Biochemist: The target is an ATP-binding protein, or possibly one domain of it: MKRIPLILMLGPQASGKSSFIKMNDLQNYTISADEIRIRLNGINSNNGHPQINFVGQTEKIVWQIFNQILQTRLQNGLPTIVDNTNLGGHGFNPINDILKRVPNNYQVYVIDCFKPLLDANDPLSEESLAHALKILDQRNRDREYSVNMDIIQRFVDYYAHFEIPNKVKVISSADLQKVQDLIDIILNFNR

The starting design is a 65-residue minibinder: MKVSDEQKKELFDFAKSFLKGKISDEEAEEIVDEFIEENKDYGWNGDMEVAFQLLVNVLQKKYGQ

The predicted pose of the binder on its target:
Amino acid sequence: MKRIPLILMLGPQASGKSSFIKMNDLQNYTISADEIRIRLNGINSNNGHPQINFVGQTEKIVWQIFNQILQTRLQNGLPTIVDNTNLGGHGFNPINDILKRVPNNYQVYVIDCFKPLLDANDPLSEESLAHALKILDQRNRDREYSVNMDIIQRFVDYYAHFEIPNKVKVISSADLQKVQDLIDIILNFNR
Amino acid sequence: MKVSDEQKKELFDFAKSFLKGKISDEEAEEIVDEFIEENKDYGWNGDMEVAFQLLVNVLQKKYGQ
């Protein structure tokens, strides 16, 4: 019996998570805390560049809405994509707590959007991470909503020390065969 | 908000790094303690992106970076 896919996008800001979703037409399966922030708090301007407006007073509500959407989708047995960094903080614990409470049997996948930027032979070396960070910097400058590079650097550091549970299936966003196989599972799940 | 010792250290290290070490350890600690108190009602347990962005806003306003 096929388990329902729950997909966590993984990577620092500007690693290509939202582009992956758009390029594969997966928007209807996707939930994002940033999209909720935009709807609740609008867009801020920082030196002429639009930025997502992070408002401390609404962050509790942002996560309440996000978790309600996630829980409702998982309760309904829907394939679901979480478009957050999924780095920094609690790791996967909040998602695991929701999975314990829903009746449906999910397989958790991670799509790693940062791995394609790393040296294939020594991905976590200082040189590899520094090169990837330069790519993120360029992409961040071209983003609709840029992020302070000191924050992105912090999330690159988080990635370098992040551990993914063994039961989670990890797919590089550049692994075209595994990506297509997963997309086929999502698109055909209710058929 | 219940900030772990690890999260507090991460906020401290970030502030020191963002300002390129131009503030003392004591000043960075005061800023972080004040920041945590001012944001105590936020649900950002484990969402360090939000915490860092809010802290950047504070540091930019106070020090012009």

How does it sit?

Structural biologist: The structures and binding changes here are all predictions, not measurements. Binder helix 4 supplies most of the interface: F52 lies against target I151, R154, F155 and Y158, V50 and Q53 meet target F54, and E49 hydrogen-bonds to target Q13. Helix 1 rests on target D150, I151 and Y158, and helix 3 reaches target G56 and Q57.

Biochemist: What does E10->K do in helix 1?

Structural biologist: Computed binding goes down. Glutamate lies against target Y158 and hydrogen-bonds to it, whereas lysine finds no lasting partner and the binder shifts. Losing that hydrogen-bond acceptor may loosen helix 1.

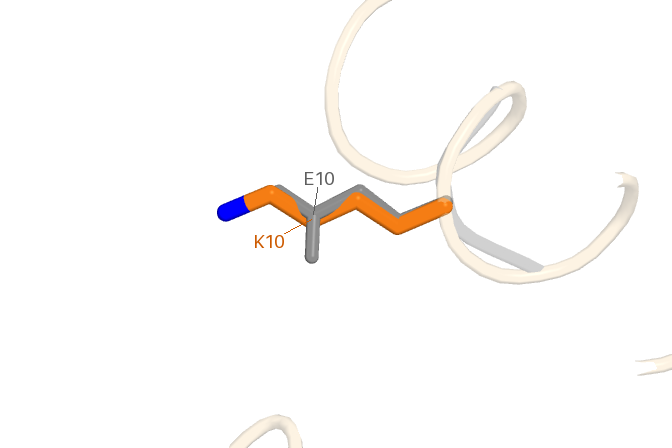
E10->K, with the old binder laid onto the new pose, the old side chain gray and the new orange; no target residue, otherwise blue, is near enough to draw. Here and below, any dashes link polar atoms that lie close in one sampled model; the text goes by what most predictions agree on, which may be fewer bonds.

Biochemist: And F18->S/Y42->L/M48->Y/F52->K?

Structural biologist: Computed binding falls sharply, and the binder cannot be placed reliably. Putting a charge in the largely hydrophobic site of binder F52 is a plausible cause, but the other edits also alter interface residues.

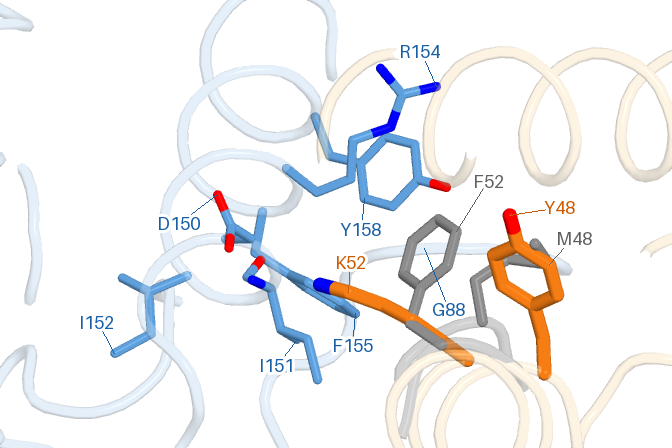
F52->K/M48->Y laid onto the earlier pose, with target G88, I151, F155 and Y158.

Biochemist: What about F52->L alone?

Structural biologist: Computed binding holds about level. Leucine keeps target I151 and R154 but loses F155 and Y158, while binder E10 gains a salt bridge to target R154. A smaller hydrophobe seems adequate, though the starting design remains the current lead.

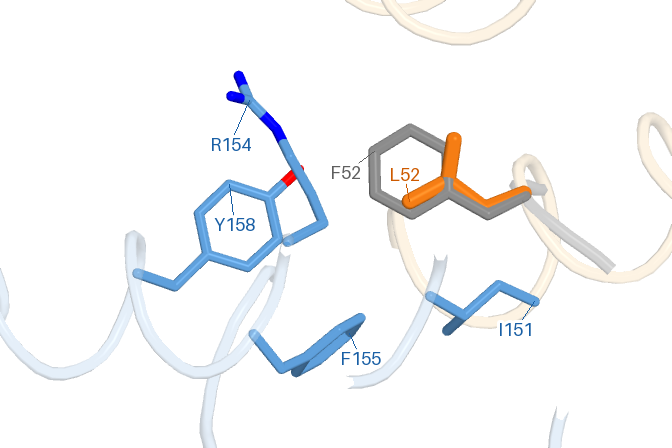
F52->L beside target I151, R154, F155 and Y158.

Biochemist: How does E10->S/M48->L/V50->N/F52->Q fare?

Structural biologist: Computed binding drops steeply, with no dependable pose. Binder V50 and F52 both face aromatic target residues, so making them polar probably hurts, although this variant isolates neither.

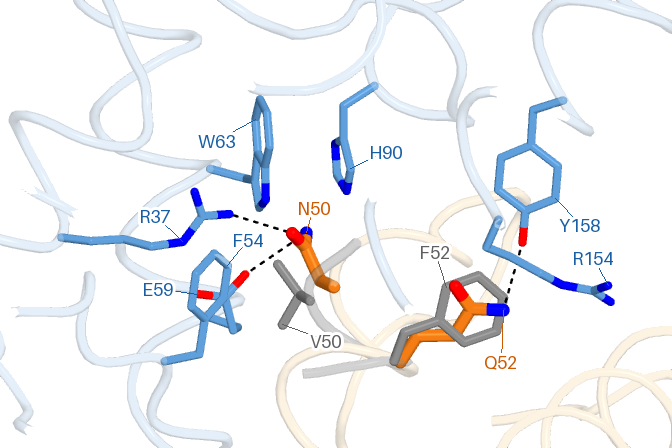
F52->Q/V50->N with target F54, E59, R154 and Y158.

Biochemist: What about N39->E in helix 2?

Structural biologist: Computed binding goes up, making this the current lead. Asparagine has no steady partner and glutamate only grazes target G56, so the benefit may be indirect. Binder Y42 gains a hydrogen bond to target Q57, and binder N45 and M48 settle against target W63 and G88, respectively.

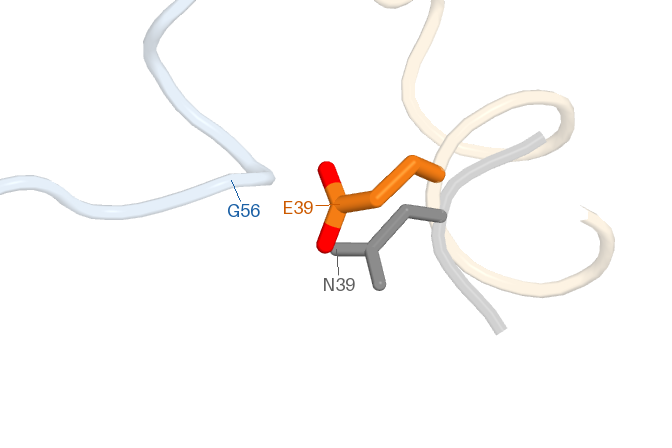
N39->E near target G56.

Biochemist: And K40->G/Y42->D/N45->D/G46->E, in and just before helix 3?

Structural biologist: Computed binding rises, and this variant, retaining E39, becomes the current lead. Position 42 trades target G56 and Q57 for a salt bridge with target K60. Position 45 moves from target W63 to H90, while binder E46 and D47 take up W63 and binder G40 brushes target Q57. Charge pairing may help, but no single edit can take the credit.

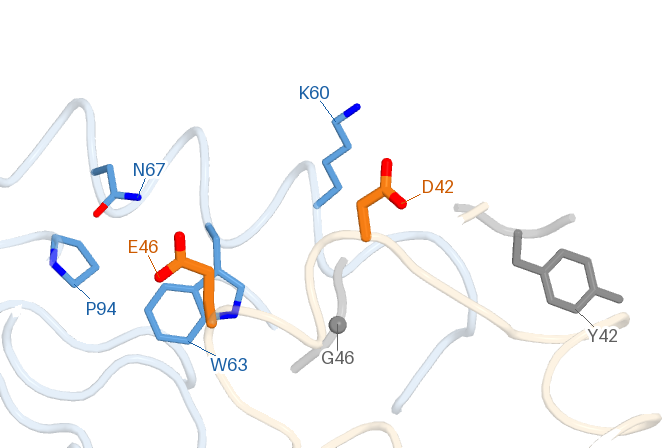
Y42->D/G46->E with target K60, W63, N67 and P94, the old binder laid onto the new pose.

Biochemist: What does Q60->K do in helix 4?

Structural biologist: Computed binding is essentially unchanged, so the edit is not kept. Either side chain only skims target N148, which presumably leaves little to gain or lose.

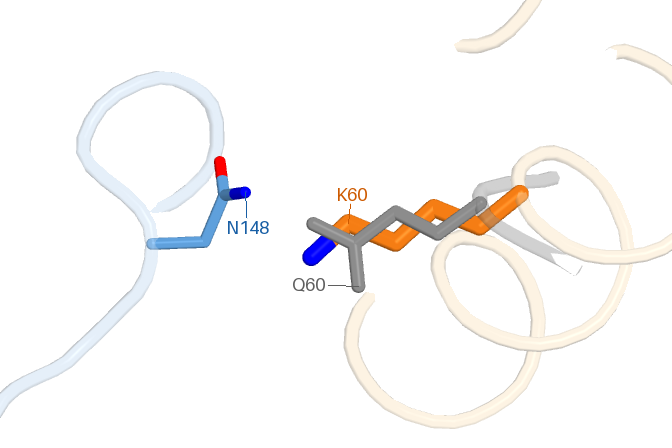
Q60->K near target N148.

Biochemist: And E10->Q/F18->L/E39->W/G40->S?

Structural biologist: Computed binding goes down. Binder Q10 still hydrogen-bonds to target Y158, L18 still meets target D150, and the other two positions remain marginal. The contacts do not explain the loss.

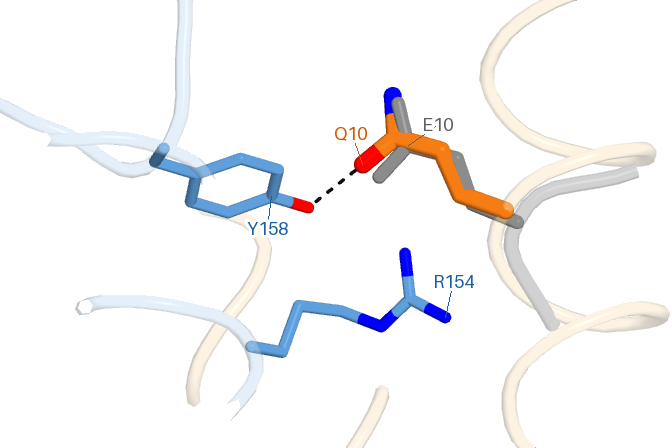
E10->Q beside target R154 and Y158.

Biochemist: How does M48->Y do by itself?

Structural biologist: Computed binding goes down a long way. Tyrosine lies against target G88, G89 and Y158, and salt bridges appear elsewhere, but the backbone hydrogen bond from position 48 to target G88 disappears. The bulky ring may keep this end of helix 4 from seating properly.

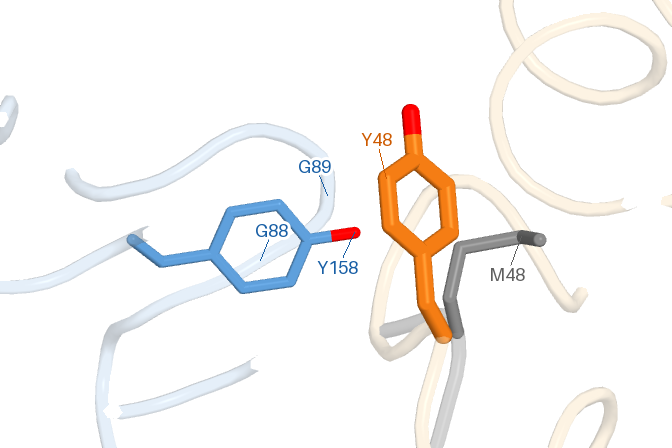
M48->Y with target G88, G89 and Y158.

Biochemist: What about E38->K in helix 2?

Structural biologist: Computed binding stays much the same, and the current lead stands. A backbone hydrogen bond to target Q57 is lost without replacement, suggesting that it contributes little.

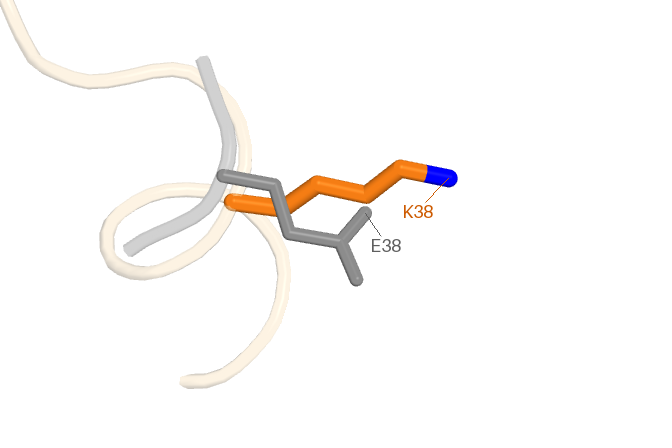
E38->K, with no target residue close enough to draw.

Biochemist: And D47->E, in the loop before helix 4?

Structural biologist: There is a large fall in computed binding. Aspartate rests against target W63, whereas glutamate only brushes it and its neighbors. Binder D42, E46 and M48 also lose contacts with target K60, W63 and G88, respectively. The charge is the same, so the extra length is the likely problem.

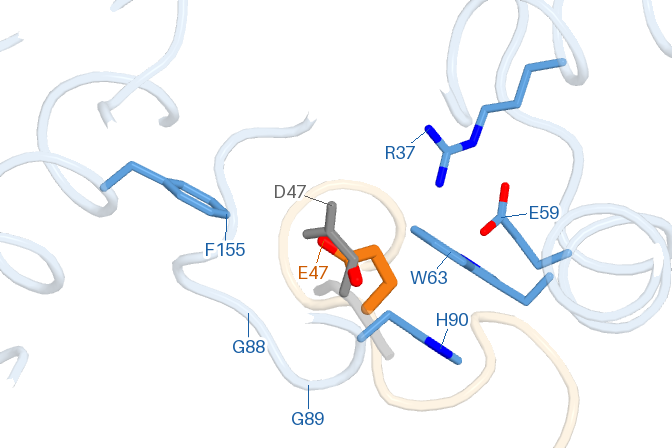
D47->E among target R37, E59, W63 and H90.

Biochemist: What happens with Q53->Y in helix 4?

Structural biologist: Computed binding drops sharply. Tyrosine keeps target F54 and I151 and adds Q51 and V147, but binder M48 loses its backbone bond to target G88. Accommodating the large ring may displace the helix.

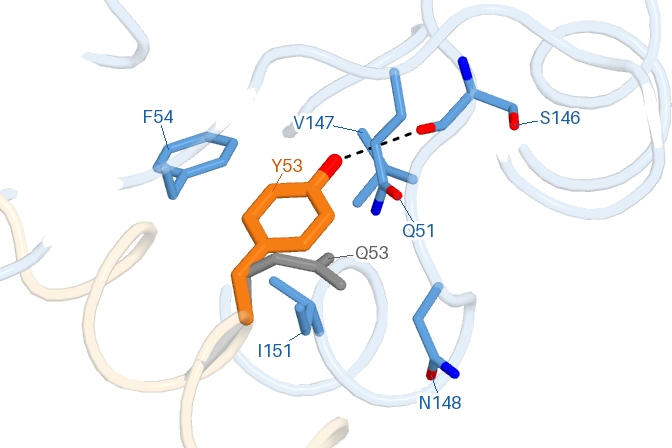
Q53->Y with target Q51, F54, V147 and I151.

Biochemist: And M1->N/D13->E/G43->E/E46->L?

Structural biologist: Computed binding goes far down. Position 46 moves from target W63 to H90, and binder D42 no longer lies against target K60, which binder E43 only grazes. Binder E13 gains a backbone hydrogen bond to target R154, and position 1 stays unengaged. Disturbing helix 3 may be responsible, but the edits cannot be separated.

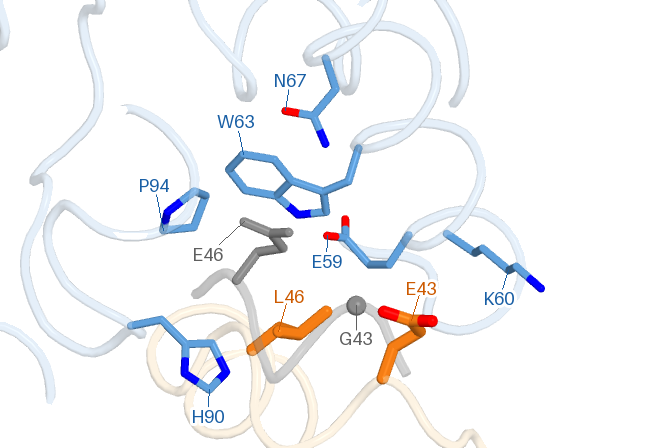
E46->L/G43->E with target E59, K60, W63 and H90.

Biochemist: How about D47->M?

Structural biologist: Computed binding falls steeply. Methionine still meets target W63, but the same neighboring contacts vanish as with glutamate. Touching W63 is apparently not enough; this loop seems to need a short side chain.

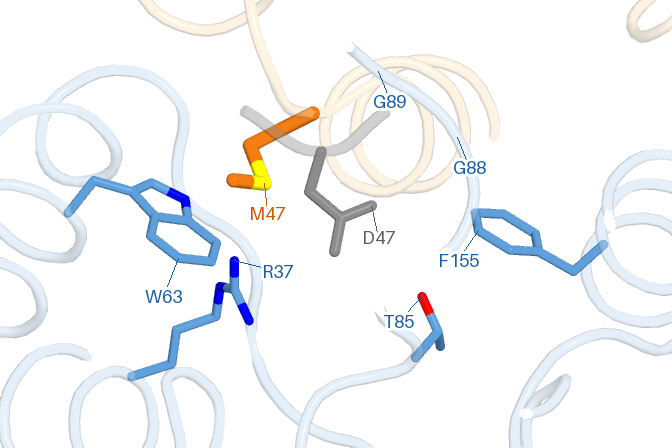
D47->M among target R37, W63, T85 and G88.

Biochemist: What does E49->P do?

Structural biologist: It sends computed binding far down, leaving no trustworthy pose. Glutamate hydrogen-bonds to target Q13 and lies against target F155. Proline cannot supply that side-chain bond and may also distort the start of helix 4.

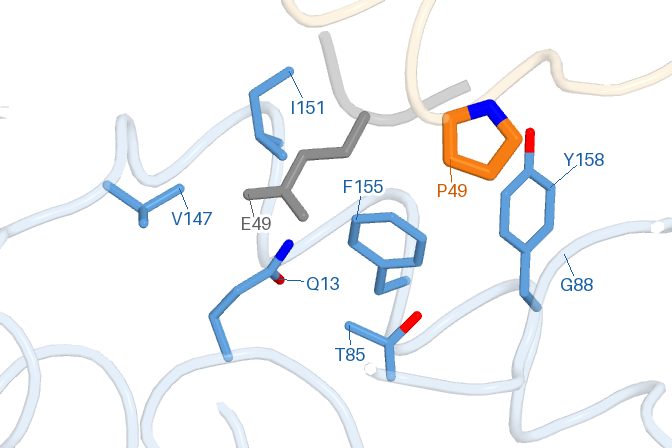
E49->P with target Q13, G88 and F155.

Biochemist: And G43->R in helix 3?

Structural biologist: Computed binding declines heavily. Glycine just skirts target E59, K60 and W63, while arginine presses against target Q57, E59 and K60. Binder D47 gains a salt bridge to target R37, but D42 loses its packing against target K60. A long side chain here probably crowds its neighbor.

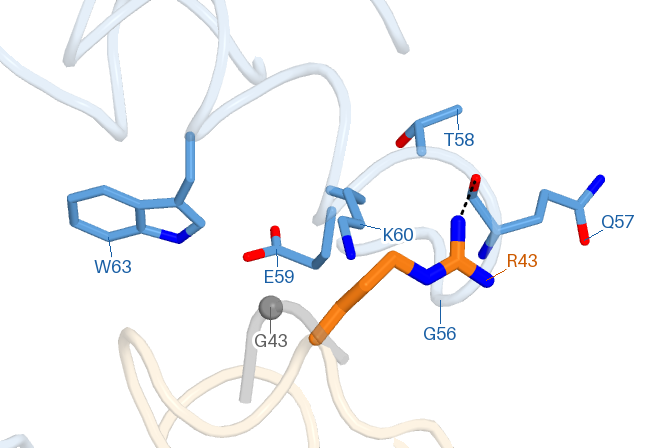
G43->R beside target Q57, E59, K60 and W63.

Biochemist: What about Q53->H?

Structural biologist: Computed binding hardly moves, so glutamine stays. Histidine retains target F54 and I151 and adds V147. Its smaller ring seems to fit where tyrosine's does not.

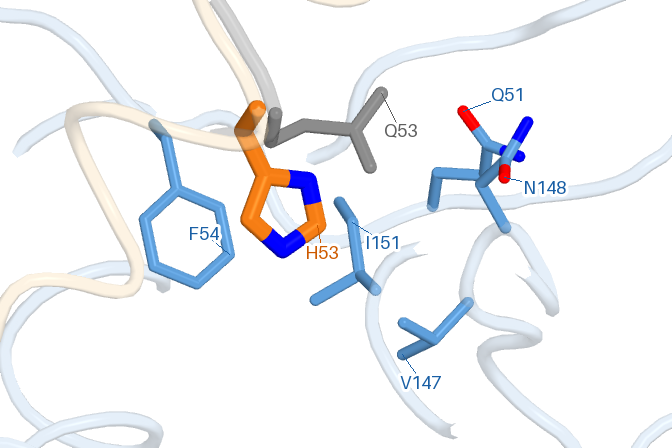
Q53->H with target F54, V147 and I151.

Biochemist: And D47->Y/M48->I/E49->Q/Q53->Y?

Structural biologist: Computed binding plunges, and the binder's placement becomes uncertain. The replaced residues engage target W63, G88, Q13 and F54, among others. Q53->Y is costly even alone, but the other edits' shares are unknown.

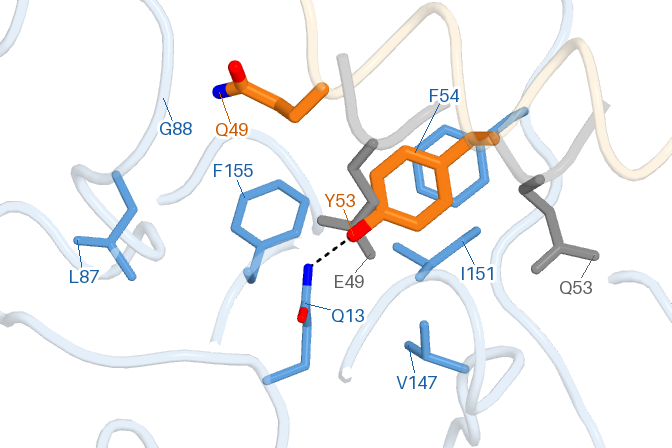
E49->Q/Q53->Y with target Q13, F54, I151 and F155.

Biochemist: Which design comes out best overall?

Structural biologist: The one carrying N39->E/K40->G/Y42->D/N45->D/G46->E: MKVSDEQKKELFDFAKSFLKGKISDEEAEEIVDEFIEEEGDDGWDEDMEVAFQLLVNVLQKKYGQ

Its computed binding is far above the starting design's, and its interface is predicted with confidence.

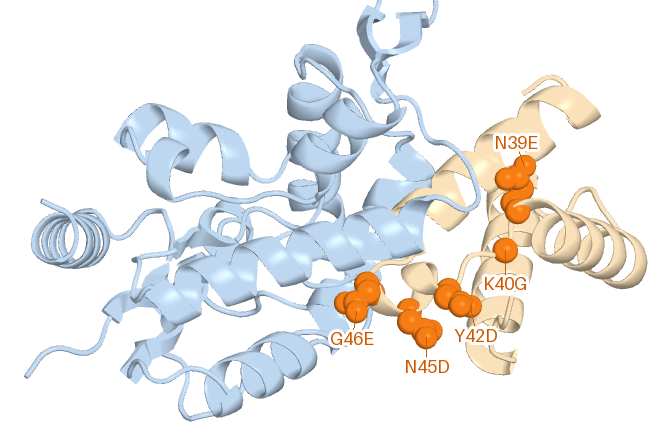
The final complex, with the target pale blue, the binder pale orange and side chains that differ from the start as orange spheres.

Biochemist: So what does this target want from a binder?

Structural biologist: The predictions favor a hydrophobe at binder position 52, phenylalanine or leucine, against target I151 and R154. Around it, they favor glutamate at 49 for target Q13, glutamate at 10 for target Y158, and glutamine or histidine at 53 for target F54. Binder F14, F18, V50 and V56 add hydrophobic packing, though none is tested alone.

They also favor an acidic stretch around helix 3. Binder D41 hydrogen-bonds to the target backbone from Q57 to K60, D42 pairs with target K60, D45 meets target H90, and E46 and D47 lie against target W63.

Binder positions 38 and 60 tolerate lysine, but the models disfavor lysine at 10, proline at 49, arginine in place of G43, longer replacements for D47, and tyrosine at 48 or 53. Added contacts do not raise computed binding in variants that give up the backbone bond to target G88 or the packing of binder D42 against target K60.